Target, lactoylglutathione lyase from Pseudonocardia: MDVGPPVIARISGAMLAVQDQDVMVGFFEKLGFCKTVDRALWPGARWVEVALPNAETSIVLTPARAYHREPDRLYTLTLSCHDLLATAETLRAAGIEVDGPTHEPSGSYIQVVDPEGRVLFVDDKADPAA

Starting design, a 72-residue minibinder: DEYEELKEFAKEKAKKLLGNVDDDSLEVEKLGENEETGLVGFKIYDINNPSIIYYIPVYFEDGEPYSMAFRN

Folding the sequences together gives this model.
Amino acid sequence: MDVGPPVIARISGAMLAVQDQDVMVGFFEKLGFCKTVDRALWPGARWVEVALPNAETSIVLTPARAYHREPDRLYTLTLSCHDLLATAETLRAAGIEVDGPTHEPSGSYIQVVDPEGRVLFVDDKADPAA
Amino acid sequence: DEYEELKEFAKEKAKKLLGNVDDDSLEVEKLGENEETGLVGFKIYDINNPSIIYYIPVYFEDGEPYSMAFRN
């Protein structure tokens, strides 16, 4: 049954409209992402992407003010890590506000506050479930 | 002219993204222009459904129009 490629190969990217692209790149770098694209569009507008090493998906950080819109107030994605306590300690040491870990029947997670006030959920499901 | 060609290209792209949209109902706003590269950014939406907005940078490469959404 595992024959041939799927019709869709990957999720290419997720968009996030931000107030300050450089500040948000710094935040994602603390989470382990790298800036993979930084291309000028017009004065005050850049195309910026961040991604995890070897990841198939990037996060596109769009410049809300240059697009004459408000920054996004919520994330539409969640992240996974291998160890919630170690991740929380690392991020707190980097000056990032983190709530949790929180343990629920559906799973465990932390809530990470980005520099613009959005809350990003990070669970411990980086390793495939059996 | 080149600007008007890019504007029309952006409008056609927006109509495909928005679906059943009459050309008469499109609002087109210029967001900016890069004088060095000729790239122009457009904000386009249907006046009848203004909660859905597309941001479409367009440019010429080798005489043909492209958008940033179609990276090489």

The site on the target is rich in aromatic side chains. Strands supply M15, A17, L41, W42, W47 and T62, while A66 and Y67 are helical and P43, H68 and R69 lie in loops. The binder meets this surface mainly with its four strands. All structures and outcomes here come from a prediction model rather than from measurement, and real binding may differ.

Each variant is made from the best design so far, the incumbent, and compared with it. Substitutions carry forward only when their variant becomes the incumbent.

## Variant 1: positions 31 and 68

The substitutions are L to Q at position 31, in strand 1, and M to F at position 68, in strand 4. L31 makes a backbone hydrogen bond to target W42 and rests against W42, Y67 and H68, while M68 touches target W47.

For this pair, the model expects binding to fall. It finds no reliable placement for the binder. A polar glutamine may suit the aromatic surroundings of position 31 poorly, but this variant alone cannot separate the two substitutions.

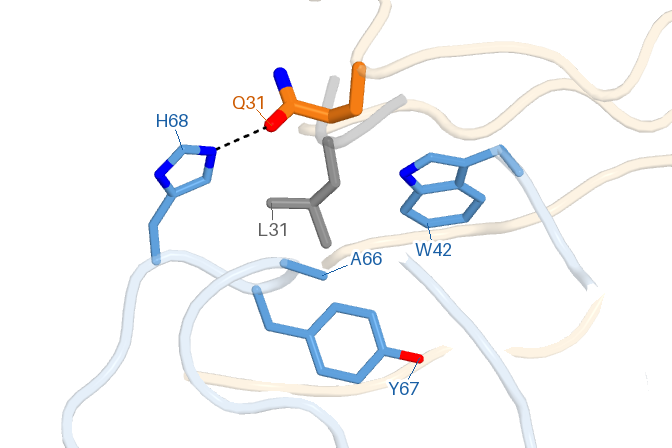
L to Q at position 31, with the old side chain in gray, the new one in orange and target W42, A66, Y67 and H68 in blue. Each close-up shows one of several predicted models, with close polar atoms joined by dashes; a bond that most other predictions lack is treated as absent in the text.

## Variant 2: position 33

E to L at position 33 changes a strand 1 residue that only grazes target W42 and P43.

Swapping in leucine is predicted to leave an equally good binder. Leucine brushes the same residues just as lightly, so the position is probably too peripheral for added hydrophobicity to count.

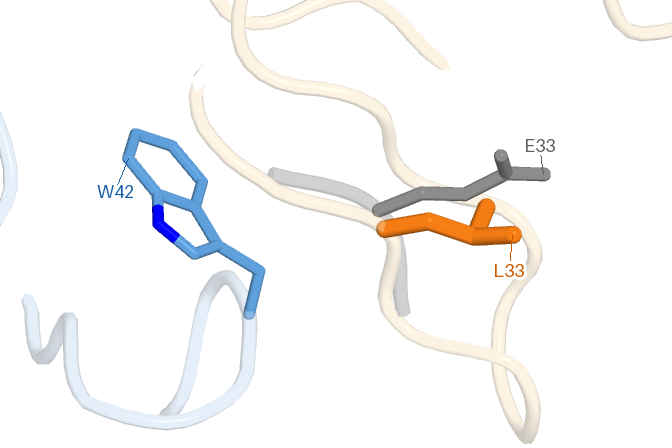
E to L at position 33, beside target W42.

## Variant 3: position 68

M to Y at position 68 replaces the methionine lying against target W47.

Here tyrosine keeps predicted binding steady. It also lies against W47, while binder P57 loses its contact with target W42. Any benefit from the ring may be offset by that loss, and the starting design remains the incumbent.

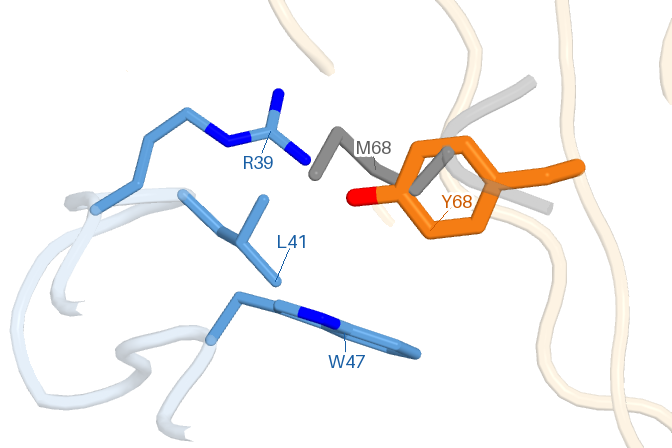
M to Y at position 68, with target R39, L41 and W47.

## Variant 4: position 34

The substitution is N to H at position 34, in strand 1. The asparagine hydrogen-bonds to the backbone of target L41 and touches W42.

For histidine, the model expects binding to fall. The binder's placement becomes uncertain. A hydrogen bond to backbone needs a precise distance and angle, which the bulkier ring may be unable to reproduce.

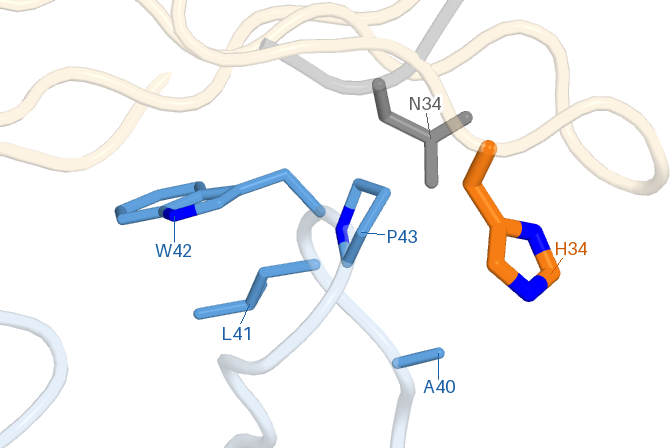
N to H at position 34, with target A40, L41, W42 and P43.

## Variant 5: position 68

M to F at position 68 now comes alone, again replacing the methionine beside target W47.

Swapping in phenylalanine is predicted to give a stronger binder, and this variant becomes the incumbent. F68 keeps the W47 contact and also reaches target L41. A nonpolar ring seems to suit this hydrophobic patch better than either methionine or the hydroxyl-bearing tyrosine. The result also points to glutamine as the likely liability in variant 1.

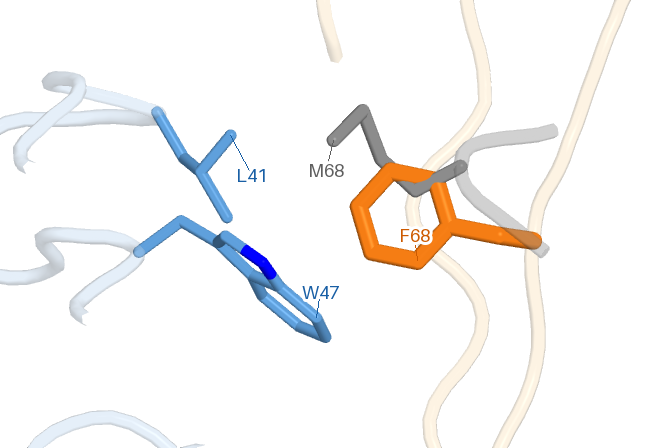
M to F at position 68, with target L41 and W47 and the old binder laid onto the new pose.

## Variant 6: position 55

Y to F at position 55 removes the hydroxyl from a strand 3 ring that leans on target Y67 and R69.

Here phenylalanine lowers predicted binding. It leans on the same two residues, so the contacts do not explain the drop.

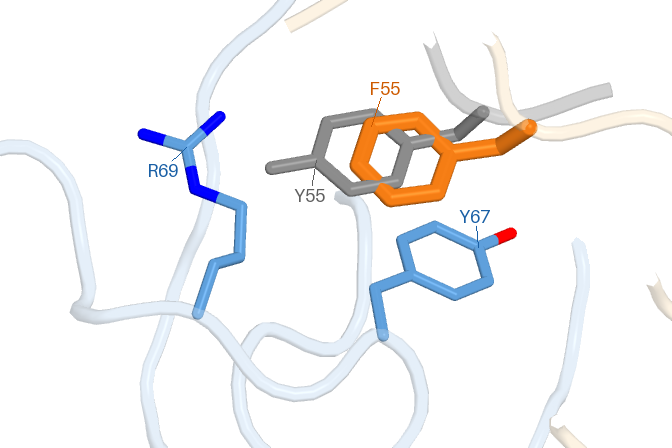
Y to F at position 55, with target Y67 and R69.

## Variant 7: position 32

G to W at position 32 alters a strand 1 glycine in faint contact with target W42.

For tryptophan, the model expects binding to fall sharply. No dependable complex emerges. Glycine has no side chain, and that absence may be what lets this strand approach the target closely.

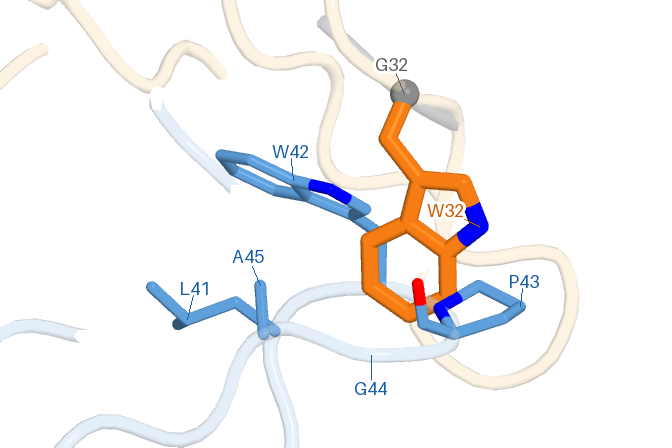
G to W at position 32, laid onto the earlier design's pose, with target L41, W42, P43, G44 and A45.

## Variant 8: position 48

N to K at position 48 changes a loop residue that has no lasting contact with the target.

Swapping in lysine is expected to leave the binder about as good as before. Lysine finds no regular partner either, so its charge probably sits too far from the interface to matter.

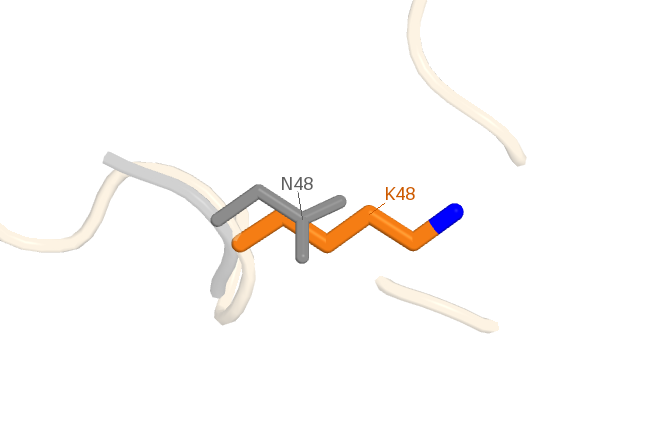
N to K at position 48, with no target residue near enough to draw.

## Variant 9: positions 34 and 55

This variant combines N to W at position 34 with Y to T at position 55. In the incumbent, N34 hydrogen-bonds to the backbone of target L41 and touches L41 and W42, while Y55 lies against target Y67 and R69.

Here the pair greatly lowers predicted binding. The model cannot settle on how the binder sits. Tryptophan may crowd a spot fitted to a small amide, and threonine may be too short to replace a ring, though their shares of the loss are unknown.

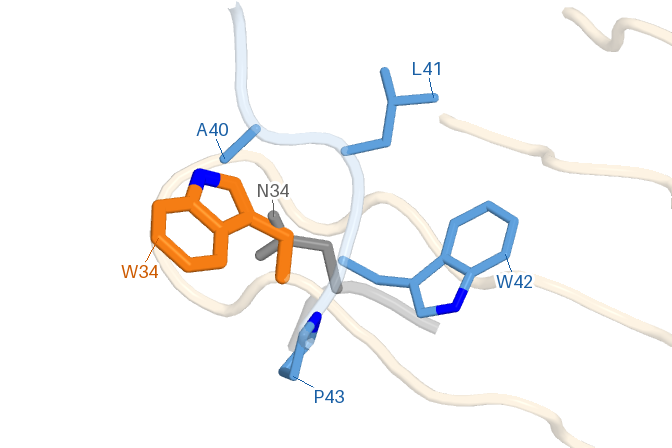
N to W at position 34, with target A40, L41, W42 and P43.

## Variant 10: position 32

G to F at position 32 returns to the glycine that skims target W42.

For phenylalanine, the model expects binding to fall steeply. As with tryptophan, it yields no trustworthy arrangement of the two chains. Both results suggest there is no room for a large ring, although they leave small side chains untested.

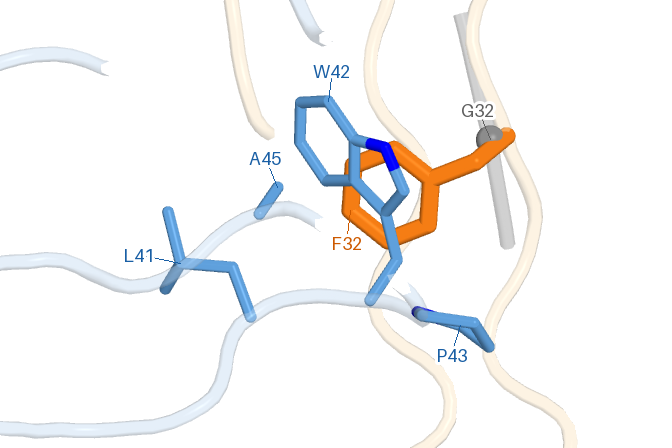
G to F at position 32, laid onto the earlier design's pose, with target L41, W42, P43 and A45.

## Variant 11: positions 16 and 55

K to R at position 16 accompanies Y to F at position 55. K16, in helix 1, makes no consistent contact with the target, whereas Y55 touches target Y67 and R69.

Swapping in both is predicted to leave an equally good binder, so neither is kept. R16 stays out of the interface, and F55 retains the tyrosine's partners. The contacts do not show why the pair fares better than F55 alone, which makes the case for the hydroxyl tentative.

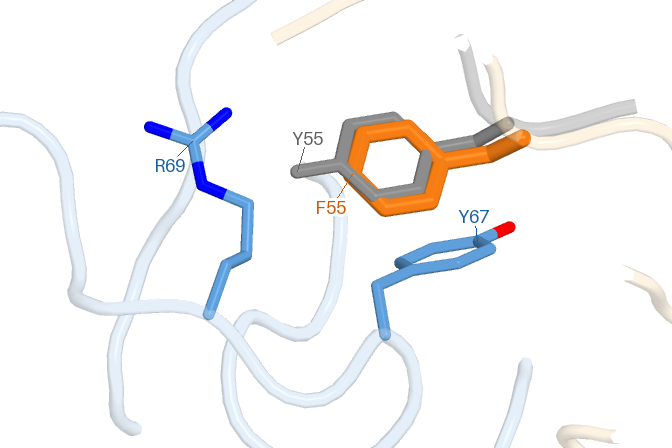
Y to F at position 55, beside target Y67 and R69.

## Variant 12: positions 56 and 57

Two neighbors in strand 3 change: I to V at position 56 and P to H at position 57. I56 has no regular partner on the target, and P57 rests on target W42.

Here the pair greatly raises predicted binding, and the variant becomes the incumbent. V56 remains outside the interface, but H57 fits against target L41, W42 and W47 and hydrogen-bonds to Y67. Meanwhile binder F68 loses contact with target L41, and binder F70 with target T62.

Histidine is the likelier contributor, since it offers a flat ring to the tryptophans and a polar nitrogen to the tyrosine. Removing proline may also make the strand more regular. Neither substitution is tested alone, however, so the gain belongs to the pair.

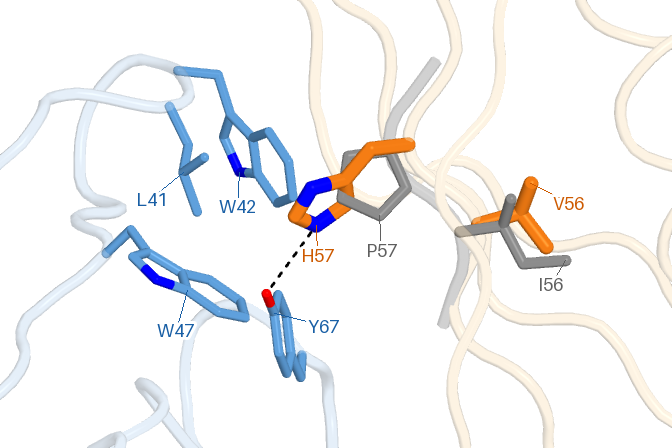
P to H at position 57 and I to V at position 56, with target L41, W42, W47 and Y67.

## Variant 13: position 72

N to M at position 72 changes the binder's last residue, in a loop. The asparagine touches and hydrogen-bonds to target T62, and makes a backbone hydrogen bond to target R69.

For methionine, the model expects binding to rise, making this the new incumbent. M72 gives up the hydrogen bond to T62 but keeps the backbone bond, and it lies along target T62, Y67 and R69. The wider nonpolar contact of this long, flexible side chain probably outweighs the lost bond.

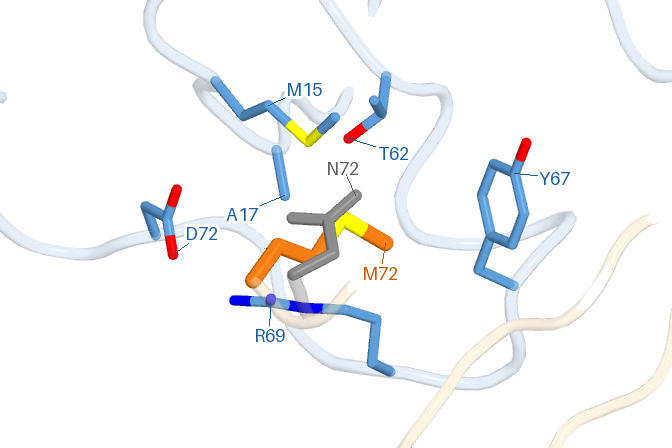
N to M at position 72, with target M15, A17, T62, Y67, R69 and D72.

## Variant 14: position 70

F to Y at position 70 adds a hydroxyl to a strand 4 ring seated among target M15, W47 and Y67.

Swapping in tyrosine is predicted to leave a much weaker binder. Y70 keeps those partners, reaches target T62 and hydrogen-bonds to Y67, and binder L39 gains contact with target W42. However, H57 parts from target W47, and M72 loses its backbone bond to target R69. Accommodating the hydroxyl may shift the binder, so that a new hydrogen bond costs more elsewhere than it returns.

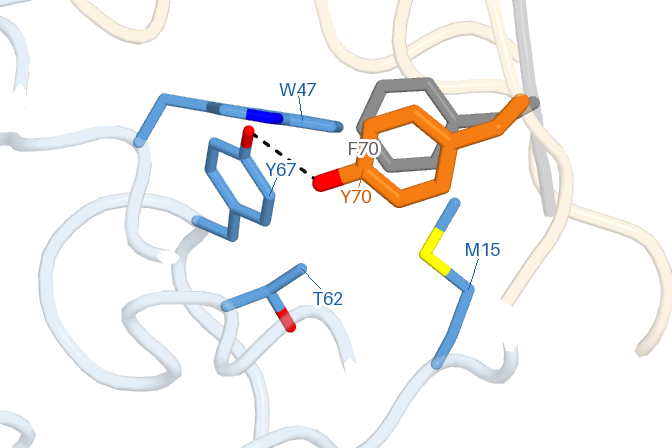
F to Y at position 70, with target M15, W47, T62 and Y67.

## Variant 15: position 31

L to F at position 31 replaces the leucine that nestles against target W42, Y67 and H68 and makes a backbone hydrogen bond to W42.

Here phenylalanine sharply lowers predicted binding. The model no longer docks the binder with any certainty. Taken with variant 1, this suggests that the position needs leucine's size and shape as well as its hydrophobicity.

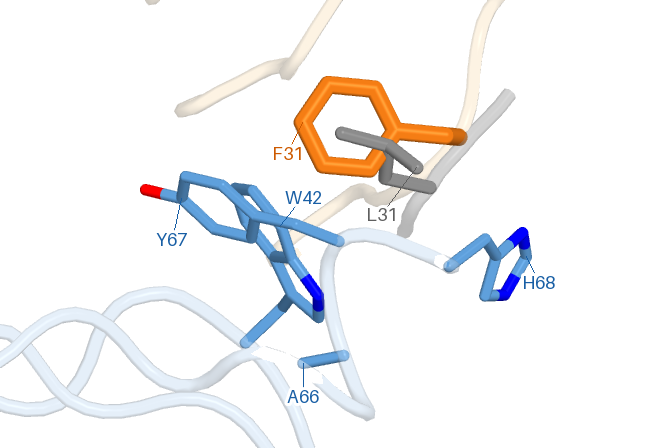
L to F at position 31, with target W42, A66, Y67 and H68.

## Variant 16: positions 29 and 70

The substitutions are E to H at position 29, in strand 1, and F to S at position 70. E29 hydrogen-bonds to target H68 in the starting design but only brushes it in the incumbent. F70 contacts target M15, W47 and Y67.

For this pair, the model expects binding to fall a long way. H29 has no persistent target contact, and S70 reaches only M15. Binder H57 loses target W47, although L39 picks up target W42 and M72 picks up target A17. The gap left by the ring is a plausible cause, but a cost at position 29 cannot be excluded.

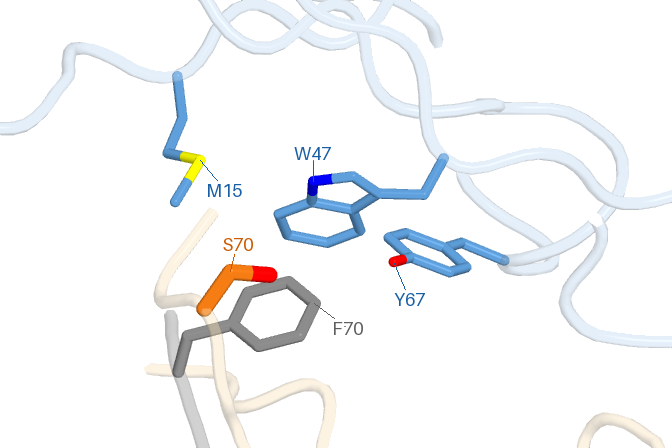
F to S at position 70, with target M15, W47 and Y67.

## Variant 17: position 72

M to S at position 72 replaces the methionine that spans target T62, Y67 and R69 and makes a backbone hydrogen bond to R69.

Swapping in serine is expected to leave a weaker binder. S72 keeps the backbone bond and adds hydrogen bonds to target T62 and R69, and binder L39 gains target W42, but methionine's packing is gone. As with asparagine, polar bonds seem worth less here than nonpolar coverage, perhaps because water competes for them.

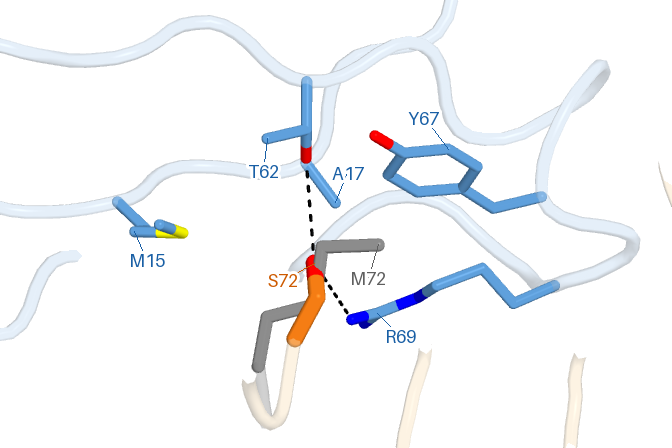
M to S at position 72, with target M15, A17, T62, Y67 and R69.

## The final design

The best design overall is variant 13: DEYEELKEFAKEKAKKLLGNVDDDSLEVEKLGENEETGLVGFKIYDINNPSIIYYVHVYFEDGEPYSFAFRM

It carries M to F at position 68, I to V at position 56, P to H at position 57 and N to M at position 72. It is predicted to bind far better than the starting design, and the model is confident of its interface.

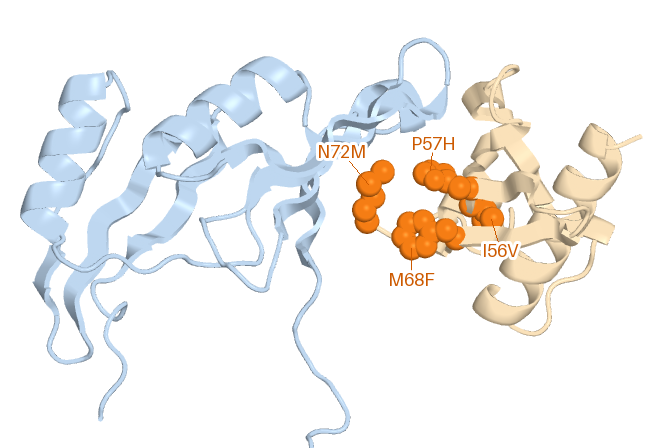
The whole final complex, with the target in pale blue, the binder in pale orange and the side chains that differ from the start as orange spheres.

## What this target wants

The predictions favor a binder that covers target W42, W47 and Y67 with closely fitted side chains and a few hydrogen bonds. In strand 1, that means leucine at position 31, glycine at 32 and a small amide at 34 to bond with the backbone of target L41. In strand 2, L39 touches target L41 and K43 bonds to the backbone of target H68, though neither is varied.

In strand 3, the model tentatively prefers tyrosine at 55, against target Y67 and R69. It favors histidine at 57, a ring that both packs and hydrogen-bonds, tested only alongside valine at 56. The end of the binder does best with nonpolar side chains: phenylalanine at 68 on target W47, phenylalanine at 70 among target M15, W47 and Y67, and methionine at 72 across target T62, Y67 and R69.

The substitutions at binder positions 33 and 48 make little predicted difference. The predictions argue against rings at 31, 32 and 34, against adding a hydroxyl at 70 or, probably, removing its ring, and against trading nonpolar contact for hydrogen bonds at 72.